Client: The target is a STAS domain-containing protein from Clostridium, possibly one domain of a longer chain: MFLKDGNYNEFGIEVSFNEFELYLNEISEETITLDIHGIVQTQVTFEQFCWYINEYKHSNKRTLVLEDLTESICSVFIDMKDIKHIIKGVHFYEDSYILILKHNIMYRLIVEY
The starting binder is a 64-residue minibinder: PPRLRRGFRIIIDSDDPDDDGVVFSLRQIRNSPIRERIDEDGDTVYYFTYERNGREKTAYIEVR

The two are predicted to dock like this:
């Protein structure tokens, strides 16, 4: 987790968005829990995980959408310029990816097998 | 129709700054028919229309 101290090495290894994109494709349609840590701490579960991007051709804005394909309405929208680091989890955070966002917000994606 | 399950893009091709606040989800576009046309290069283009400030606009779907 890249809090103010920038000490995310305990979580894992920083990766590119291209590597994260491959992971998102790998976990598509699986059951995914998103742990959200920020002003509030909460969890969102996607029973059938889906992801895509809204791209704005005339601006630099890109919005990552994490969503459930089932009839339940479960959507998370992430402005991609708010993502500071993407961490592939190791050891205790194995099998998860962690997004470090602005303002000490952290998202952790966990595959539920 | 294209397979809308993973990694696709919704392209908002508008120079109206108000449209930077628009985010489309699958639920919202499910109620608008996705249409096809052939572009000048012979490629199939998928798109849907939406209304913003009384004007009809077009968003595109890029499958990857």
């Amino acid at each position: 987790m890249f809090l103010k101290d920038g000490n995310y090495n305990e979580f894992g290894i920083e990766v590119s968005f291209n590597e994260f994109e491959l992971y998102l494709n790998e976990i598509s349609e699986e059951t995914i829990t998103l742990d959200i840590h920020g002003i509030v701490q909460t969890q969102v579960t996607f029973e059938q995980f889906c992801w895509y991007i809204n791209e704005y051709k005339h601006s630099n804005k890109r919005t990552l959408v994490l969503e459930d394909l089932t009839e339940s309405i479960c959507s998370v929208f992430i402005d991609m310029k708010d993502i500071k680091h993407i961490i592939k989890g190791v050891h205790f955070y194995e099998d998860s990816y962690i997004l470090i966002l602005k303002h000490n917000i952290m998202y952790r994606l966990i595959v539920e097998y | 129709p294209p397979r809308l399950r993973r990694g696709f893009r919704i392209i908002i091709d508008s120079d109206d700054p108000d449209d930077d606040g628009v985010v489309f989800s699958l639920r919202q576009i499910r109620n608008s028919p996705i249409r096809e046309r052939i572009d000048e290069d012979g490629d199939t283009v998928y798109y849907f229309t939406y209304e913003r400030n009384g004007r009809e606009k077009t968003a595109y779907i890029e499958v990857r």
Where does it sit on the target?

Consultant: Mostly along one target strand, Phe49 to Tyr56, and the loop after it, Lys57 to Ser59. Binder residues 7 to 12 run beside that strand, sharing backbone hydrogen bonds with target Trp51, Ile53, Glu55 and Lys57. Binder residues 22 to 26 cover a neighbouring patch that includes target Tyr52, Thr63 and Phe77. Whether a mutation strengthens, weakens or preserves binding is judged by computation, and the structures are computed too; nothing here is measured.

Client: Take Ile10Met/Ser25Met/Arg30Asp first. Ile10 lies against target Tyr52 and Asn54 and bonds through its backbone to Ile53 and Glu55. Ser25 lightly touches Tyr52, Glu67 and Phe77, and Arg30 grazes Glu71. What happens?

Consultant: The modelled interaction gets weaker, so the starting design remains the baseline. Met10 keeps the backbone bonds and Tyr52 but loses Asn54, while Met25 and Asp30 have no steady contact. The whole binder also shifts, and Arg5 loses its salt bridge with target Glu29. One possible factor is that Asp30 puts a negative charge near target Glu71, but the three mutations can't be separated.

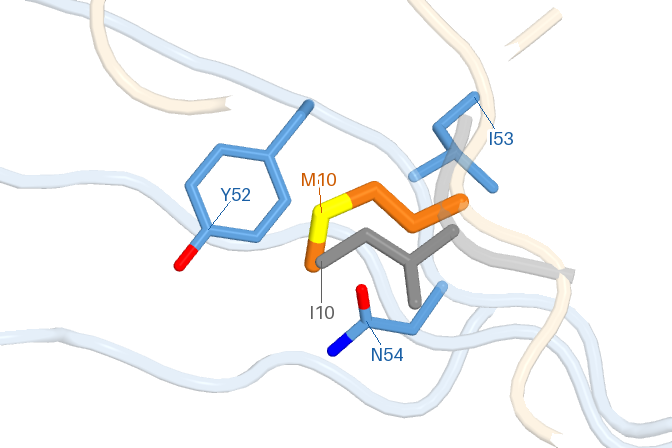
Ile10Met near target Tyr52, Ile53 and Asn54, with the old side chain in gray, the new one in orange and the target's residues in blue. Throughout, dashed lines are the polar contacts of just the one model drawn; a bond that most other predictions lack is treated as absent in the text.

Client: Next, Val23Gln alone. Val23 sits in a loop, against target Thr63 and Phe77.

Consultant: This variant is expected to be a stronger binder, and it becomes the baseline. Gln23 stays on Phe77 but gives up Thr63. Elsewhere, Asp13 loses its salt bridge with target Lys57, though it still rests against that residue. The contact list doesn't account for the gain; a polar, uncharged side chain may simply suit this spot better than a greasy one.

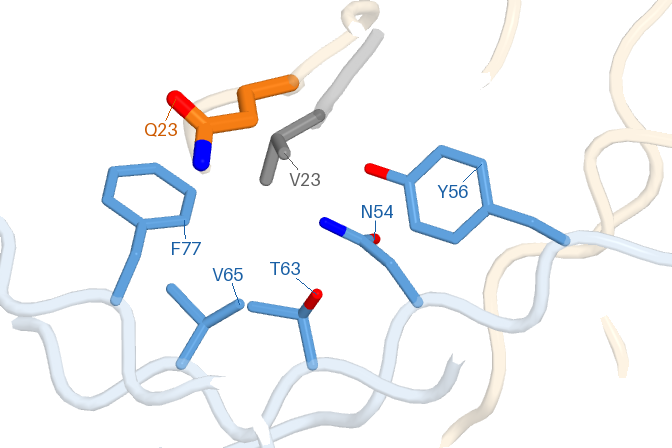
Val23Gln near target Asn54, Tyr56, Thr63, Val65 and Phe77.

Client: What about Asp13Glu? Asp13 is in the loop after the first binder strand, against target Lys57.

Consultant: The baseline stays, because the modelled interaction gets weaker. Glu13 has the same charge and still meets Lys57, but farther off, binder Ile29 loses its contact with target Tyr52. Glutamate's extra length may fit less well here, though the contacts offer little proof.

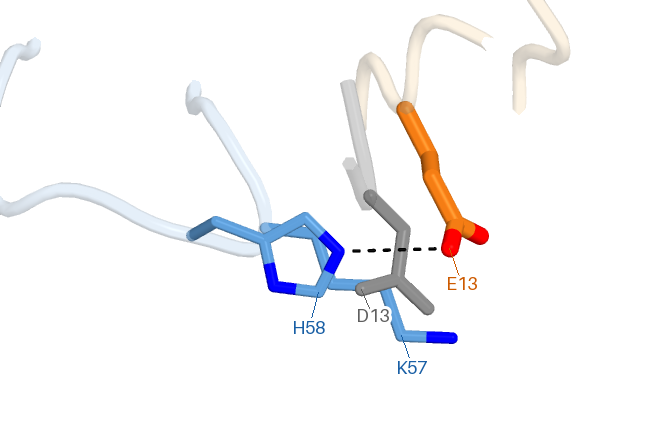
Asp13Glu near target Lys57 and His58.

Client: And Asp13Trp, at that same contact with Lys57?

Consultant: It is expected to be a much weaker binder, and the baseline is unchanged. The prediction doesn't settle on a reliable placement, so no new contacts can be read from it. A likely reason is that tryptophan is far bulkier than aspartate and lacks the negative charge that suits a lysine.

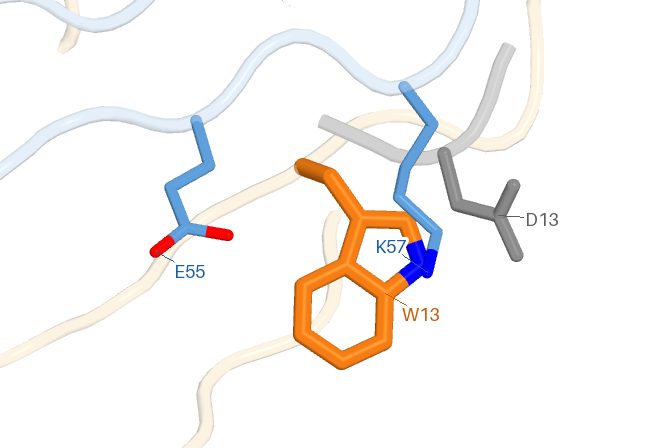
Asp13Trp laid onto the earlier design's pose, near target Glu55 and Lys57.

Client: Now three together: Arg6Ser/Val22Ile/Arg64Gln. Arg6 rests on target Ser28, Val22 makes a backbone hydrogen bond to Tyr56, and Arg64 has no steady contact.

Consultant: The modelled interaction gets stronger, and all three mutations carry forward into the baseline. Ser6 hydrogen-bonds to target Ser28 and to the backbone of Trp51, and sits against Trp51. Ile22 keeps the bond to Tyr56, and Gln64 only grazes Asn25. Arg5 loses its salt bridge with Glu29. Ser6 shows the clearest new contacts, perhaps because a small polar residue fits there, but its share of the gain isn't isolated.

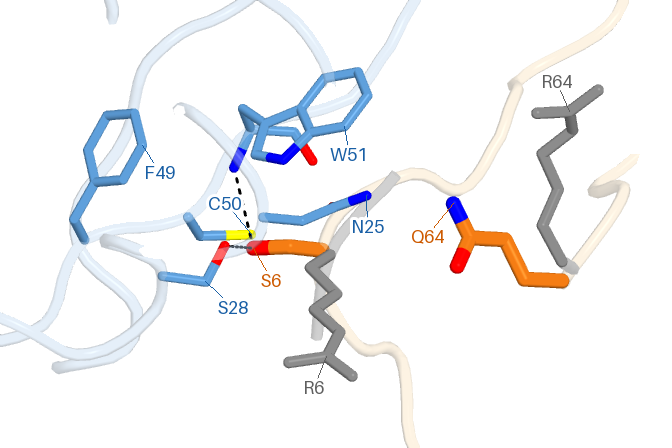
Arg6Ser and Arg64Gln near target Asn25, Ser28, Phe49, Cys50 and Trp51.

Client: Try Ile12Glu. Ile12 is in the first binder strand, against target Asn54 and Tyr56, with backbone bonds to Glu55 and Lys57.

Consultant: The prediction barely moves: binding is expected to be about the same, and the baseline stays. Glu12 keeps both backbone bonds and its place against Tyr56, losing only Asn54. Those surviving contacts probably explain why such a large change in polarity costs so little.

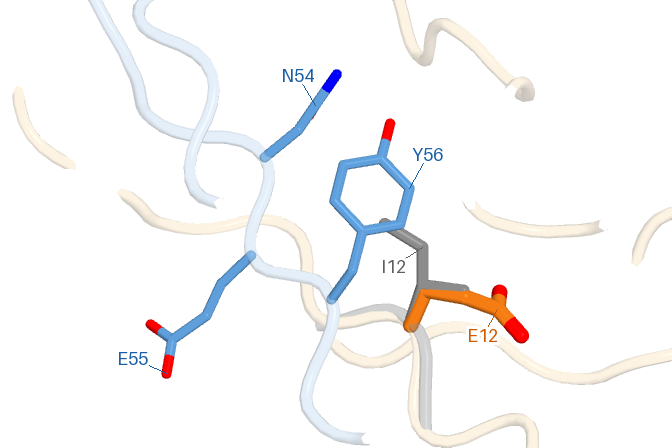
Ile12Glu near target Asn54, Glu55 and Tyr56.

Client: Then Ser6Met. Ser6 now hydrogen-bonds to target Ser28 and the Trp51 backbone, and touches Trp51.

Consultant: This variant is expected to be a weaker binder, so Ser6 remains in the baseline. Met6 lies against Asn25 and Ser28, but both hydrogen bonds and the Trp51 contact are gone. Methionine's side chain can't replace serine's hydroxyl as a hydrogen-bonding group, which is the likely reason.

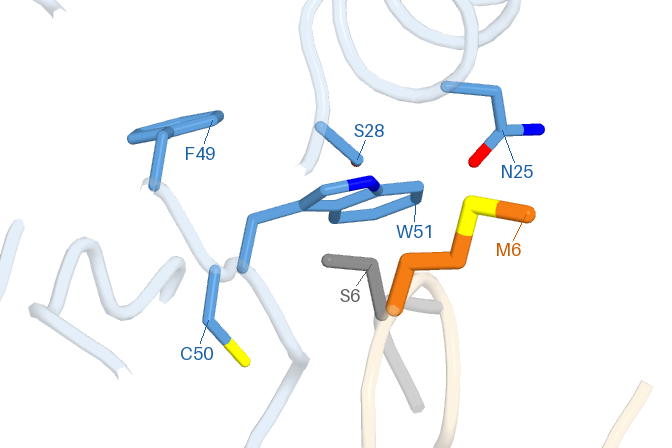
Ser6Met near target Asn25, Ser28, Phe49, Cys50 and Trp51.

Client: How does Ile11Lys fare? Ile11 sits against target Glu55 and Lys57.

Consultant: Predicted binding is roughly level, and the baseline is kept. Lys11 only grazes Glu55, and Asp13 loses its contact with Lys57. In return, Asp15 forms a salt bridge with Lys57, and Ser14 gains a backbone bond with His58. These losses and gains may roughly cancel.

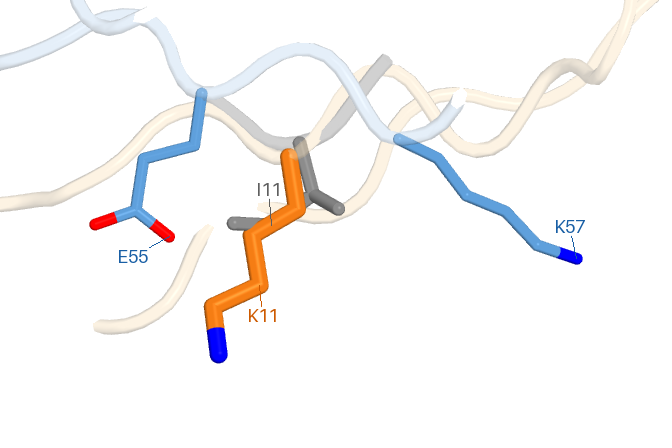
Ile11Lys near target Glu55 and Lys57.

Client: Next is Asp13Asn/Ser25Thr/Leu26Phe. Asp13 touches Lys57. Ser25 grazes Tyr52, Glu67, Ser75 and Phe77. Leu26 rests on Tyr52 and Glu67, with backbone bonds to both.

Consultant: The modelled interaction gets weaker, and none of the three is adopted. Asn13 still meets Lys57, Thr25 grazes the same residues as before, and Phe26 keeps its backbone bonds but swaps Glu67 for Leu69 in its side-chain contacts. Losing the negative charge opposite Lys57 may contribute, but the trial doesn't isolate it.

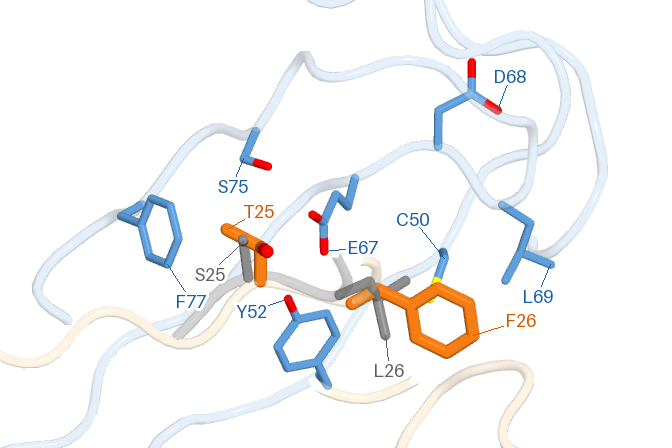
Leu26Phe and Ser25Thr near target Cys50, Tyr52, Glu67, Asp68, Leu69, Ser75 and Phe77.

Client: What of Asp15Glu/Ile22Val/Gln23Pro? Asp15 touches His58, Ile22 makes its backbone bond to Tyr56, and Gln23 lies on Phe77.

Consultant: It is expected to be a far weaker binder, so the baseline holds. Glu15 still touches His58, and Pro23 even adds Asn54 and Thr63 to its contacts. But Val22 has no steady contact, its bond to Tyr56 passing to Gly21, and Arg9 loses its salt bridge with Glu55. That lost charge pairing may matter, though the trial can't say which mutation is to blame.

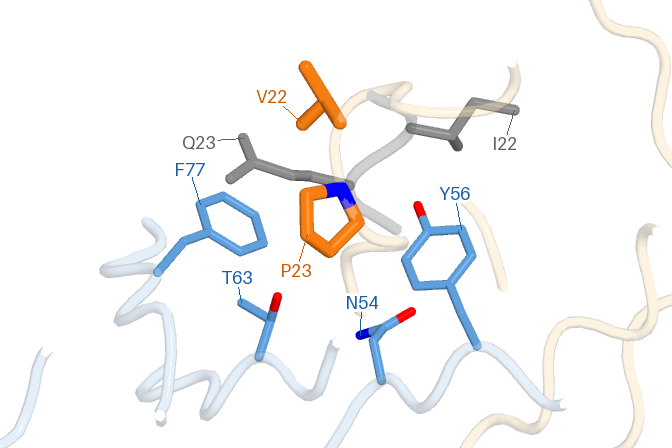
Gln23Pro and Ile22Val near target Asn54, Tyr56, Thr63 and Phe77.

Client: Another triple: Ile11Phe/Asp20Ser/Gln23Ile. Ile11 touches Glu55 and Lys57, Asp20 hydrogen-bonds to Ser59 and, through its backbone, to Lys61, and Gln23 rests on Phe77.

Consultant: Here the modelled interaction weakens, and the baseline stands. Phe11 spreads onto Tyr56 as well, and Ile23 touches Thr63 as well as Phe77. Ser20 keeps the backbone bond and gains Tyr56 but drops the bond to Ser59. More greasy contact doesn't bring a better prediction; the lost polar contact is one possible reason among several.

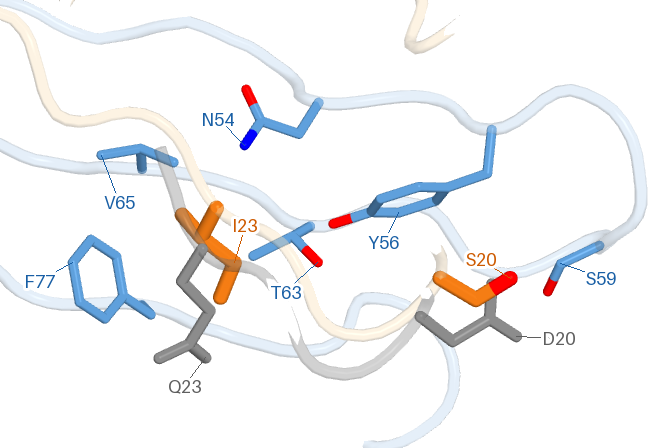
Gln23Ile and Asp20Ser near target Asn54, Tyr56, Ser59, Thr63, Val65 and Phe77.

Client: Consider Ser25Val/Leu26Met/Arg30Phe. Ser25 and Leu26 have the contacts already described, and Arg30 grazes target Leu69.

Consultant: Predicted binding drops sharply, and the baseline is unchanged. No dependable placement emerges, so there are no new contacts to interpret. All three mutations add or keep greasy character, but nothing shows which one does the harm.

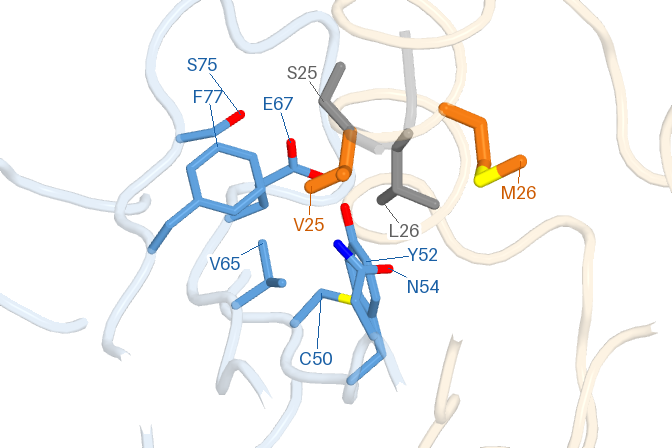
Ser25Val and Leu26Met laid onto the earlier design's pose, near target Cys50, Tyr52, Asn54, Val65, Glu67, Ser75 and Phe77.

Client: Now Phe8His/Asp19Ser/Phe24Thr. Phe8 rests on Tyr52 and shares backbone bonds with Ile53. Asp19 grazes Tyr56, and Phe24 makes backbone bonds to Tyr52 and Asn54.

Consultant: This is expected to be a much weaker binder; the baseline remains. His8 keeps the backbone pairing but leaves Tyr52, where Leu4 now makes contact instead. Ser19 touches nothing steadily, and Thr24 keeps only the bond to Asn54. Replacing two large aromatic residues with smaller, more polar ones may be costly, but the effects are entangled.

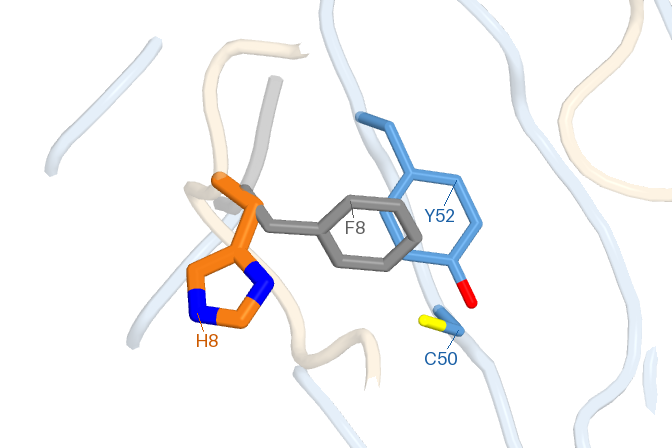
Phe8His near target Cys50 and Tyr52.

Client: And Ile12Ala/Gln23Asp/Leu26Phe? Ile12 covers Asn54 and Tyr56, Gln23 sits on Phe77, and Leu26 on Tyr52 and Glu67.

Consultant: The modelled interaction becomes far weaker, leaving the baseline in place. Ala12 keeps its backbone bonds but no side-chain contact, Asp23 stays on Phe77, and Phe26 loses Glu67 entirely. Alanine is probably too small to reach what Ile12 covered, though that is only one of three changes.

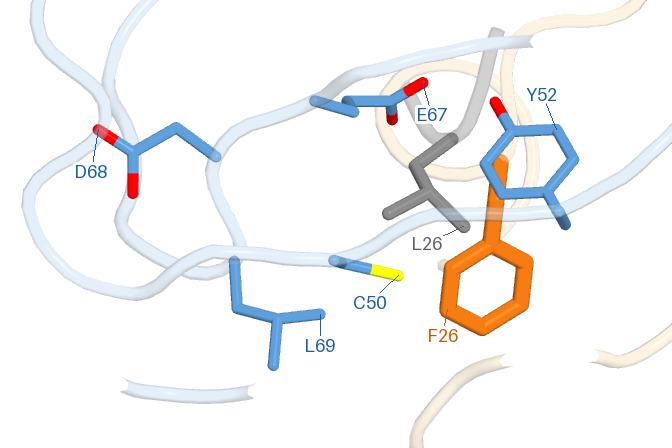
Leu26Phe near target Cys50, Tyr52, Glu67, Asp68 and Leu69.

Client: Then Phe8Ser/Arg9Thr/Ile12Leu. Phe8 touches Tyr52, Arg9 has a salt bridge with Glu55 and rests on Ile53, and Ile12 covers Asn54 and Tyr56.

Consultant: Again a much weaker binder is expected, and the baseline stays. Leu12 reproduces every contact of Ile12. Ser8 keeps only the backbone bonds, and Thr9 touches Glu55 without a salt bridge. Uncharged threonine can't pair with Glu55 as arginine does, a plausible part of the loss alongside the missing Phe8 ring.

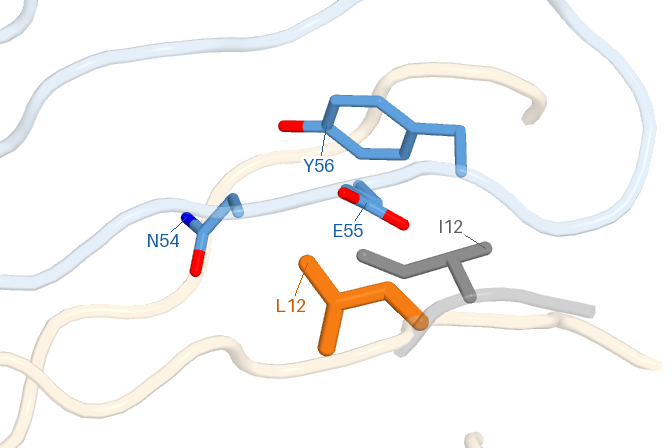
Ile12Leu near target Asn54, Glu55 and Tyr56.

Client: What about Phe8Gly/Leu26Phe/Gln64Arg? Phe8 and Leu26 are as before, and Gln64 grazes Asn25.

Consultant: Predicted binding is about even, so the baseline isn't replaced. Gly8 retains the backbone bonds without touching Tyr52. Phe26 reaches Cys50 and Tyr52 and keeps its backbone bonds, while Arg64 forms a salt bridge with target Glu21. That new charge pairing may offset the missing Phe8 side chain.

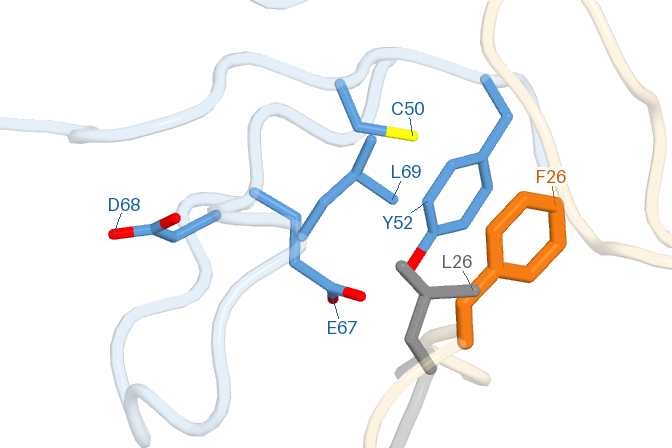
Leu26Phe near target Cys50, Tyr52, Glu67, Asp68 and Leu69.

Client: Gln23Pro by itself, then, with Gln23 on Phe77?

Consultant: On its own it is expected to bind far more weakly, and Gln23 stays in the baseline. Pro23 touches Asn54, Thr63 and Phe77, more than glutamine does. Meanwhile Ile10 loses Tyr52, and Asp20 loses its bond to Ser59. The contacts don't fully explain so large a drop.

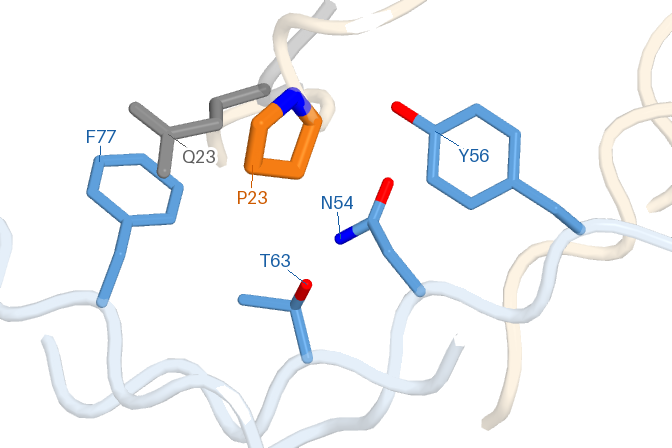
Gln23Pro near target Asn54, Tyr56, Thr63 and Phe77.

Client: Next, Ser6Lys/Gly7Trp/Leu26Phe. Ser6 bonds to Ser28 and the Trp51 backbone, Gly7 pairs with Trp51 backbone to backbone, and Leu26 sits on Tyr52 and Glu67.

Consultant: The modelled interaction gets much weaker, and the baseline is retained. Lys6 touches only Ser28, and Trp7 turns to Asn25, losing the backbone pairing with Trp51. Phe26 gains Cys50 and Leu69. Bulk at positions 6 and 7 probably disturbs this end of the interface, though the mutations aren't separated.

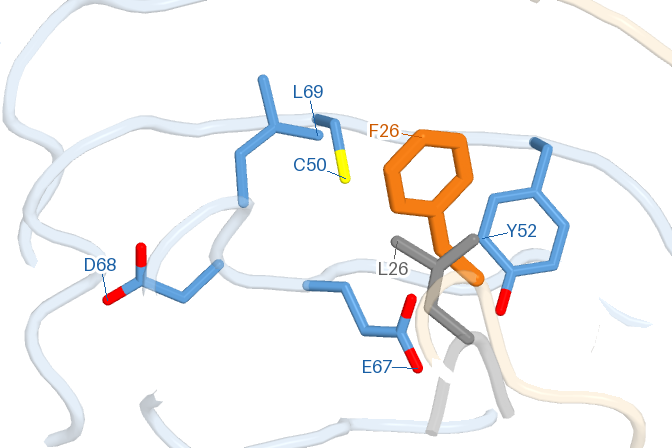
Leu26Phe near target Cys50, Tyr52, Glu67, Asp68 and Leu69.

Client: And Ile10Val/Asp15Glu/Ser25Thr? Ile10 covers Tyr52 and Asn54 and pairs with Ile53 and Glu55, Asp15 touches His58, and Ser25 grazes several residues, Phe77 among them.

Consultant: This variant is expected to be a stronger binder and becomes the baseline. Val10 preserves every contact of Ile10, Glu15 stays on His58, and Thr25 now rests firmly on Phe77, while Leu26 loses its side-chain contacts with Tyr52 and Glu67. Threonine's extra methyl group may help at Phe77, but the gain belongs to the set.

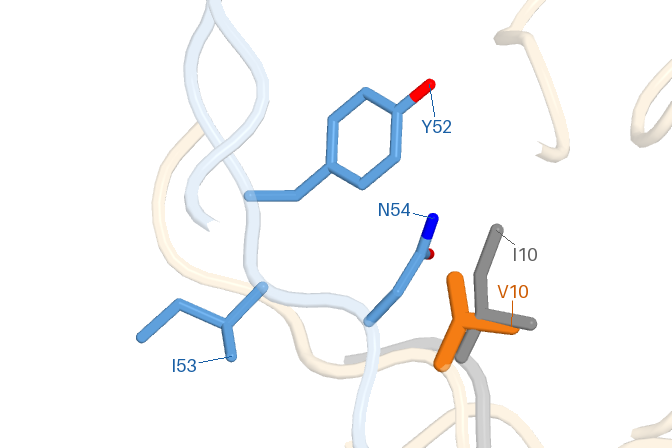
Ile10Val near target Tyr52, Ile53 and Asn54.

Client: So which design ends up best?

Consultant: That last variant, which is predicted to bind far more strongly than the starting design. Its sequence is: PPRLRSGFRVIIDSEDPDDDGIQFTLRQIRNSPIRERIDEDGDTVYYFTYERNGREKTAYIEVQ

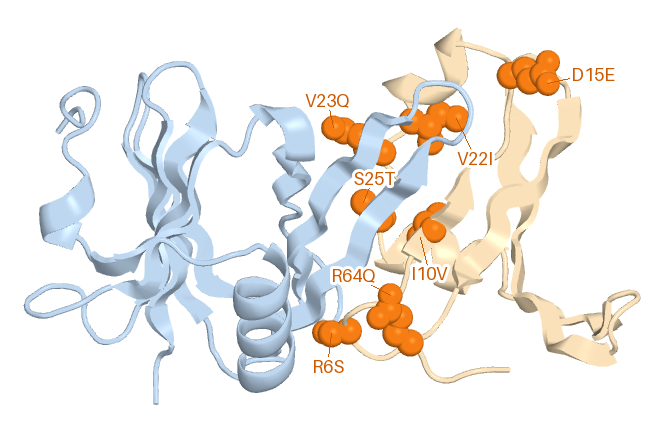
The whole final complex, with the target in pale blue, the binder in pale orange and the side chains that differ from the start as orange spheres.

Client: What does this target want from a binder?

Consultant: Above all, the predictions favor a binder strand paired with target residues 51 to 57. Within it, position 10 seems to want a compact greasy residue such as valine or isoleucine. Position 12 tolerates glutamate, so its backbone bonds may matter more than its side chain. Position 11 accepts lysine about as well as isoleucine. Arg9 is worth keeping for its pairing with Glu55, though its loss was only tested in company.

At position 6, facing Ser28 and Trp51, a small polar serine is favored over methionine, with glycine kept beside it. Near Lys57, aspartate at 13 is preferred to the longer glutamate and strongly preferred to tryptophan. Position 23, by Phe77, favors glutamine over valine and strongly disfavors proline; isoleucine and aspartate also appear in weaker variants, but never alone.

Some positions stay uncertain. Phenylalanine at 26 never accompanies a gain, yet it is never tested alone. Phe8 is lost in two much weaker variants and in one that holds level. Threonine at 25 and glutamate at 15 each appear in both a better and a worse set, so their value seems to depend on what surrounds them. The main things to avoid are bulk at 13, proline at 23, and trading serine's hydrogen bonds at 6 for greasy contact.